Student: The target is the polymerase beta nucleotidyltransferase domain-containing protein from Candidatus Acetothermia bacterium.

Target sequence: MDLGDLERKLCRYAREKGIEALYLFGSTASGKRTPLSDVDIAVLLPEDVPEDRYLERRLEMIAELSDLLKTDEIDLVILNRAPPLLAHRVITRGKLVFVRDDIRRTRFEARAIQEYLDTKPLYELESRYMRERIKEGRFGDRS

Starting minibinder: SPYYSFDETLEEARKMLKKGLSPKEVYKYFRAQVKAMGLDPEELKRDAENYGVDPDDPNVDPEKFAQVMALALLIVLLAQ

Predicted complex (target, then binder):
């Protein structure tokens, strides 16, 4: 299946399932996919989907996409409440395949980028601190 | 924080296992996130193996799996 066929199938799927936006990421987005590569998909769900349903919805979408795309090698992430680093990387490096409401997508992307930039300096400080604790064998301290 | 803490990852892994997901399904969940962040999913696997968990082993102890997966993910993130 070439990239164009993949995108057309995903666009139709996203529209029929009421997905707010769908992106490709990783090697799938770059077109460097091999026959053994996973199909790497990120979805933005409508805001009215409650967070406690995300795991169920992810499993449903993986099963449906596996049938649609004839592969069990699906990587799927949900963007709605994703950590800022994850959302930022998909937004800036991925390929938008489908969007239902571009205003809502634009607001989501702007918020995700802003949150990433706002948290990045603290993350780097925390990461250095945590690496030191791991090296000293103090990992697991929950204070 | 731009990603989950160790405790948040551990609790997410435990929640998925309690809902009946296999260790492999939980591993694939975190692998997809590593990949989405532009990080190497093979490093996640290697880090888990370094702490005594093969993510592809269907018979791994669930609590050991959850703790090692949370630690391995943290190490992958910290390698940045």
């Amino acid at each position: 299946m070439d990239l164009g066929d993949l995108e057309r199938k995903l666009c139709r799927y996203a529209r029929e399932k009421g997905i707010e936006a769908l992106y490709l990421f990783g090697s799938t987005a770059s077109g460097k996919r091999t026959p053994l590569s996973d199909v790497d998909i990120a979805v933005l769900l409508p805001e009215d989907v409650p967070e406690d349903r995300y795991l169920e919805r992810r499993l449903e979408m993986i099963a449906e996409l596996s049938d649609l795309l004839k592969t069990d090698e699906i990587d799927l992430v949900i963007l709605n409440r994703a950590p800022p680093l994850l959302a930022h990387r998909v937004i800036t490096r991925g390929k938008l395949v489908f969007v239902r409401d571009d205003i809502r997508r634009t607001r989501f992307e702007a918020r995700a980028i802003q949150e990433y930039l706002d948290t990045k300096p603290l993350y780097e400080l925390e990461s250095r601190y945590m690496r030191e604790r791991i090296k000293e064998g103090r990992f697991g301290d929950r204070s | 924080s731009p990603y989950y803490s160790f405790d948040e990852t551990l609790e997410e892994a435990r929640k998925m296992l309690k809902k009946g997901l296999s260790p492999k399904e939980v591993y694939k969940y975190f692998r997809a996130q590593v990949k989405a962040m532009g990080l190497d999913p093979e490093e996640l696997k290697r880090d888990a193996e370094n702490y005594g968990v093969d993510p592809d082993d269907p018979n791994v102890d669930p609590e050991k799996f959850a703790q090692v997966m949370a630690l391995a993910l943290l190490i992958v993130l910290l390698a940045q």

Tutor: All structures and outcomes here are computed, not measured, so real binding may differ.

Student: Quick sanity check on K35G with L77M in the binder: gain, loss, or wash?

Tutor: A large predicted loss. Binder K35 forms salt bridges with target D38, D40 and D75, while binder L77 only grazes target Y123. The candidate has no reliable placement. Losing the lysine's charge is the likelier cause, though the changes come together.

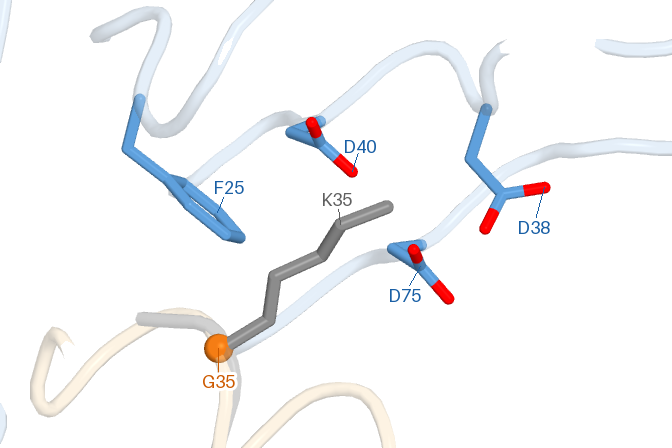
K35G overlaid on the earlier pose, with the old side chain gray, the new orange, and target F25, D38, D40 and D75 blue. Throughout, dashed lines are the polar contacts of just the one model drawn; a bond that most other predictions lack is treated as absent in the text.

Student: Is K35R expected to enhance or reduce affinity?

Tutor: To reduce it sharply. Arginine keeps the positive charge, yet no convincing complex emerges. Perhaps its broader tip fits the aspartate cluster less well than lysine's compact amine.

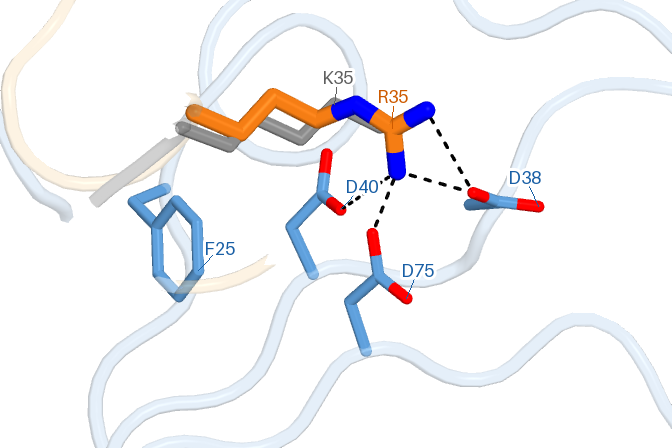
K35R beside target F25, D38, D40 and D75.

Student: So if I introduce Y3I and L10F, does binding go down?

Tutor: Yes, predicted binding drops. Binder Y3 only brushes target P83, and binder L10, in helix 1, has no steady partner. Those contacts don't explain why the placement becomes uncertain.

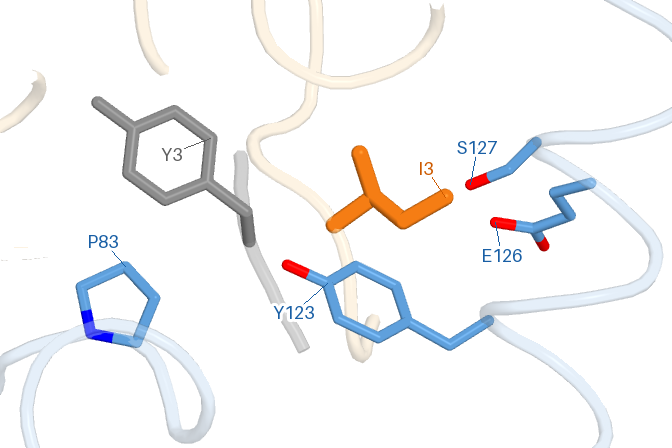
Y3I with target P83, Y123, E126 and S127.

Student: Quick check on F6L with K28L: gain, loss, or wash?

Tutor: A large computed loss, with no dependable pose. Binder F6 has no lasting contact, and K28, in helix 2, skims target R58 and D72. Removing a positive charge near an aspartate may hurt, but neither change is isolated.

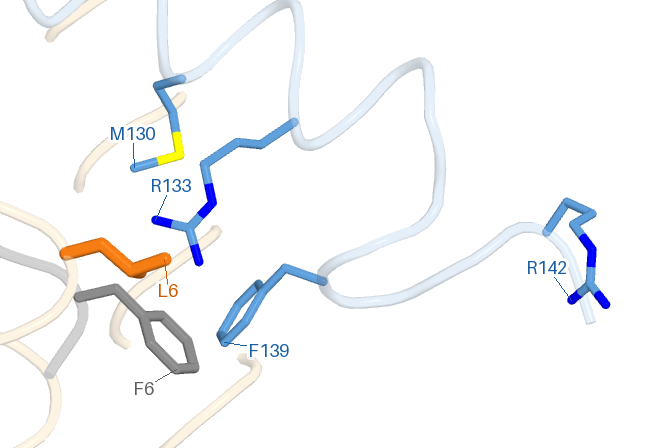
F6L with target M130, R133, F139 and R142.

Student: Should A32S with L78Y enhance or reduce affinity?

Tutor: It's expected to reduce it. Binder A32 rests against target D75, and binder L78, in helix 4, against target S127 and M130. With a hydroxyl added at one site and a ring at the other, the docking is unclear, and either could be responsible.

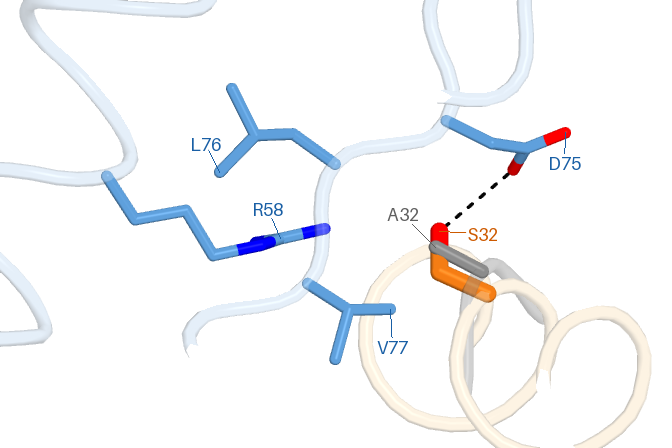
A32S beside target R58, D75, L76 and V77.

Student: If I introduce K35E, does binding go down?

Tutor: Yes, modelled binding falls steeply, and the binder finds no clear seat. Glutamate puts a negative charge where lysine pairs with the target's aspartates, so repulsion is plausible.

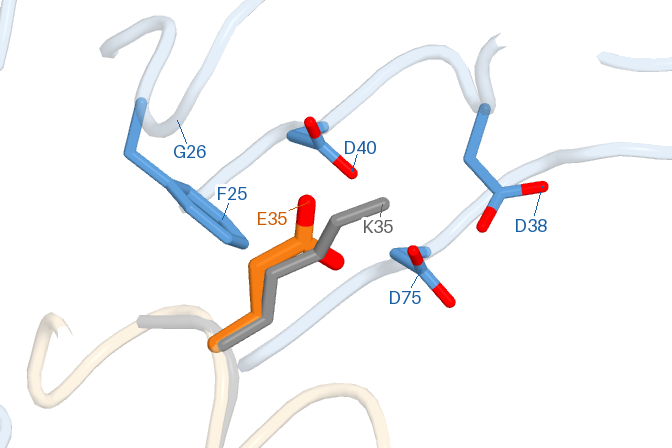
K35E overlaid on the earlier pose, near target D38, D40 and D75.

Student: Y29H with A32H: gain, loss, or wash?

Tutor: A large predicted loss, leaving the pose unresolved. In the working design, Y29 lies against target R58 and A32 against target D75. Histidine may crowd alanine's small space, though replacing the tyrosine could also matter.

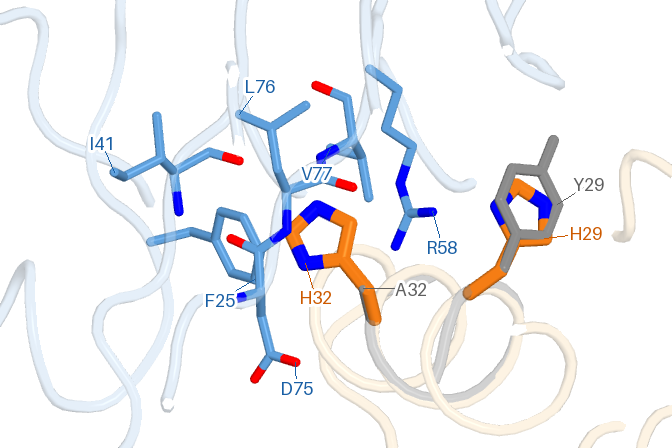
A32H and Y29H overlaid on the earlier pose, near target R58, D75 and V77.

Student: Is R31F expected to be affinity-enhancing or affinity-reducing?

Tutor: Expected to be strongly reducing. Binder R31, a helical turn from K35, pairs with target D38 and D75. Phenylalanine cannot form salt bridges, which probably explains the lack of a trustworthy pose. The starting sequence remains the working design.

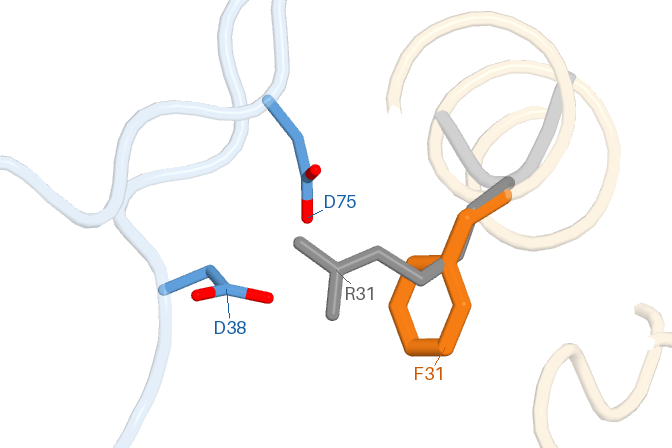
R31F overlaid on the earlier pose, near target D38 and D75.

Student: So if I introduce Y29L and L78E, does binding go down?

Tutor: No, predicted binding goes up. Binder L29 keeps the packing against target R58, adds a backbone hydrogen bond to it, and reaches target L59. Binder E78 gives up leucine's contacts with target S127 and M130, and binder L21 leaves target L55. The new leucine pairing may help, but neither change earns credit alone. Both enter the working design.

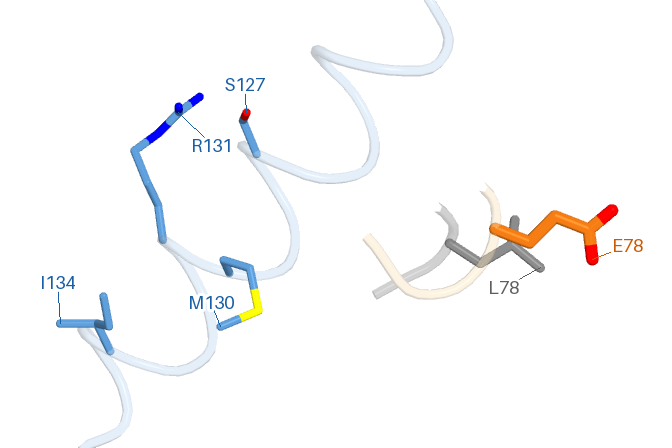
L78E with target S127, M130, R131 and I134.

Student: Sanity check on L29M, A32L and A36L: gain, loss, or wash?

Tutor: A large modelled loss, without a credible pose. Besides replacing binder L29, this enlarges both alanines: A32 against target D75, and A36 against target F25, V77 and L86. Leucine suits that greasy patch chemically, but its bulk may hold helix 2 away.

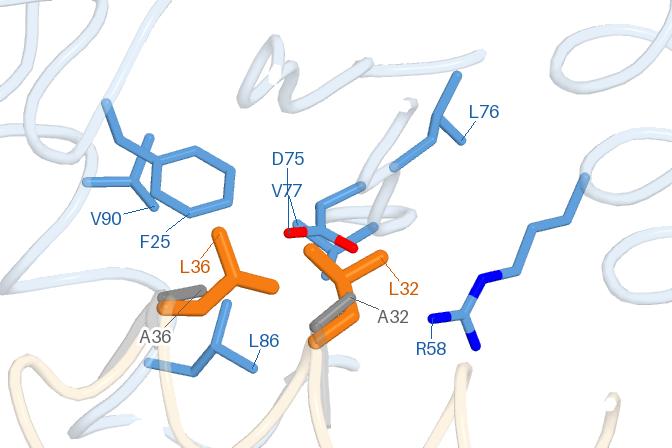
A36L and A32L overlaid on the earlier pose, near target F25, D75, V77 and L86.

Student: Would K35V with A36I enhance or reduce affinity?

Tutor: It's expected to reduce it greatly, and the placement is unreliable. Valine cannot replace lysine's salt bridges, and isoleucine may overfill alanine's space. Both also favor helices less than the residues they replace.

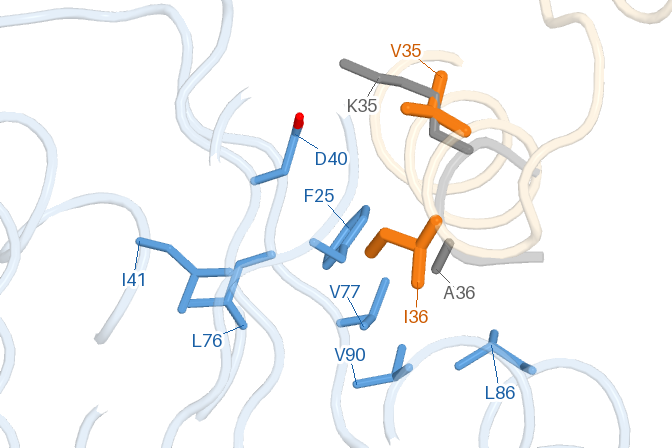
K35V and A36I overlaid on the earlier pose, near target F25, D40, V77 and L86.

Student: If I introduce S1L and K35R, does binding go down?

Tutor: Yes, predicted binding drops heavily, with no settled pose. Binder S1 hardly meets target P84 and T119, whereas binder K35 engages the aspartates. Since K35R alone fares similarly, arginine is the likely culprit.

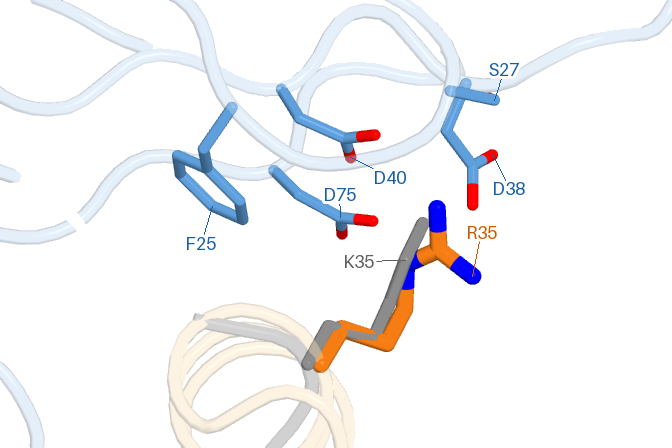
K35R overlaid on the earlier pose, near target S27, D38, D40 and D75.

Student: Quick check on Y4F: gain, loss, or wash?

Tutor: A predicted loss. Either ring in the binder's opening loop sits against target P83, so the contacts don't reveal why the hydroxyl is preferred.

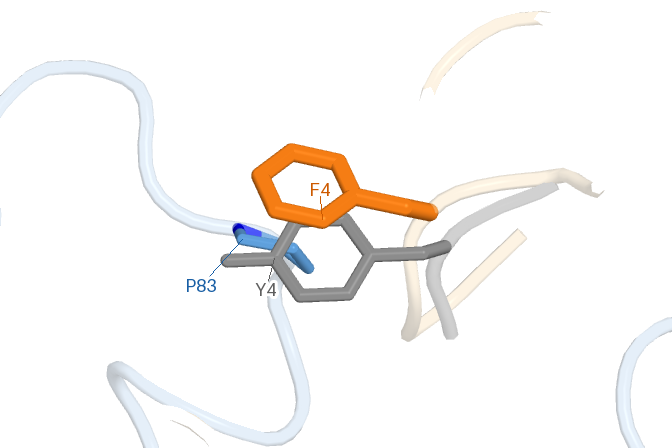
Y4F beside target P83, with the old binder overlaid on the new pose.

Student: Is P2M expected to enhance or reduce affinity?

Tutor: Expected to enhance it. Binder P2 shares a backbone hydrogen bond with target L85 and touches target T119, while M2 has no steady partner. Elsewhere, though, binder F6 gains a backbone hydrogen bond to target E126, binder D7 a salt bridge to target R142, and binder K64 contact with target F139. Removing rigid proline may let the binder settle differently. M2 joins the working design.

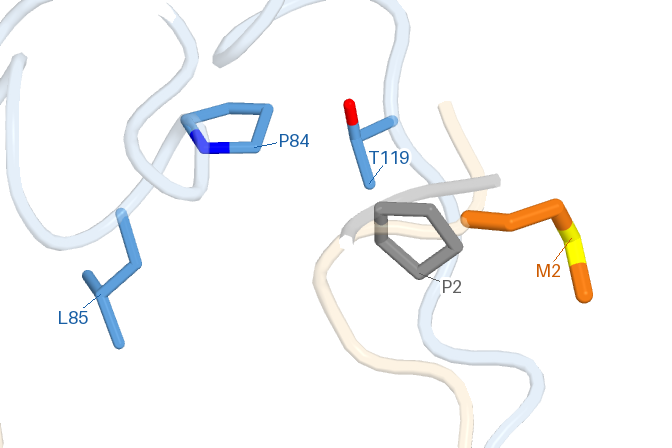
P2M with target P84, L85 and T119.

Student: So if I introduce M2P, Y51F and L77V, does binding go down?

Tutor: Yes, computed binding drops. The restored proline only grazes target P84. Binder Y51, in helix 3, leans on target R131, I134 and K135, but F51 doesn't. Binder V77 trades packing against target Y123 for a backbone hydrogen bond to it, and binder F6 and D7 lose their contacts. The blame can't be divided, and the working design stands.

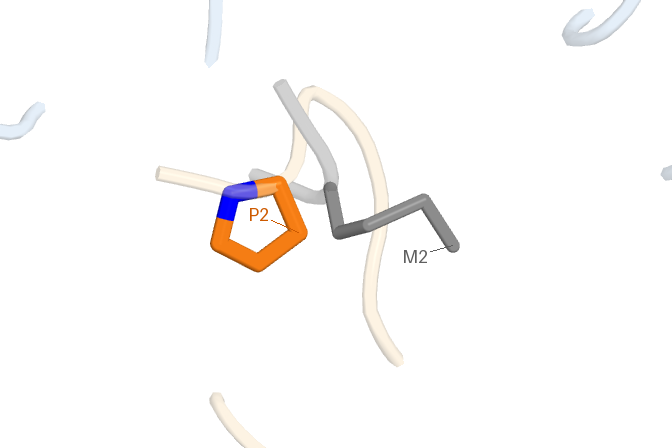
M2P, with no target residue near enough to draw.

Student: F6Y, Y51L and L77V: gain, loss, or wash?

Tutor: A predicted gain, so all three are kept. Binder Y6 lacks phenylalanine's contacts with target E126 and M130, L51 has no steady partner, and V77 again makes a backbone hydrogen bond to target Y123. The pose shifts: binder D7 leaves target R142, and binder K64 and Q67 leave target F139. Binder M2 now nestles against target L85 and Y116, bonding backbone to backbone with L85. That reseating may explain the gain, though no single change can claim it.

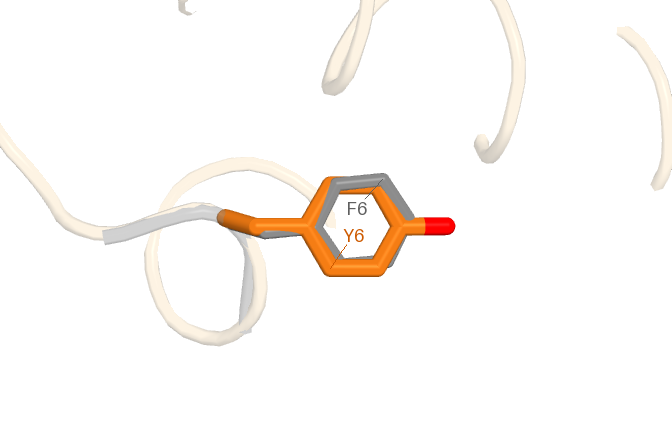
F6Y with the old binder overlaid on the new pose and no target residue near enough to draw.

Student: Which design comes out best overall?

Tutor: That one, predicted to be far better than the start. It carries P2M, F6Y, Y29L, Y51L, L77V and L78E.

Final sequence: SMYYSYDETLEEARKMLKKGLSPKEVYKLFRAQVKAMGLDPEELKRDAENLGVDPDDPNVDPEKFAQVMALALLIVVEAQ

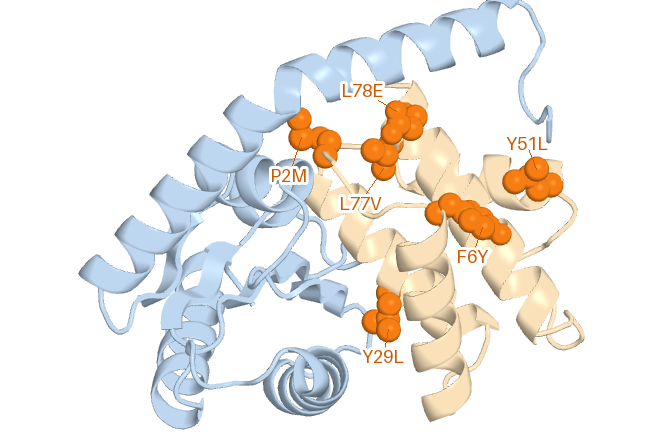
The final complex, with the target pale blue, the binder pale orange and changed side chains as orange spheres.

Student: What does this target want from a binder?

Tutor: The predictions favor a helix 2 that brings positive charge to the target's acidic patch. In the final design, binder K35 pairs with target D38, D40 and D75, binder R31 with target D38, and binder K28 with target E73. Position 35 appears to need lysine itself. Alongside, they favor small alanines at 32 and 36, leucine at 29 against target R58 and L59, and Q33 and M37 against target L86.

Around that core, binder M16, K19 and L21 cover the target's L55 to L59 stretch. In the opening loop, the predictions favor methionine at 2 against target L85, Y116 and Y123, and tyrosines at 3 and 4 against target P83. They disfavor replacing K35, putting phenylalanine at 31 or removing the Y4 hydroxyl. Larger residues at 32 and 36 also look worth avoiding, though that evidence comes only from combined changes.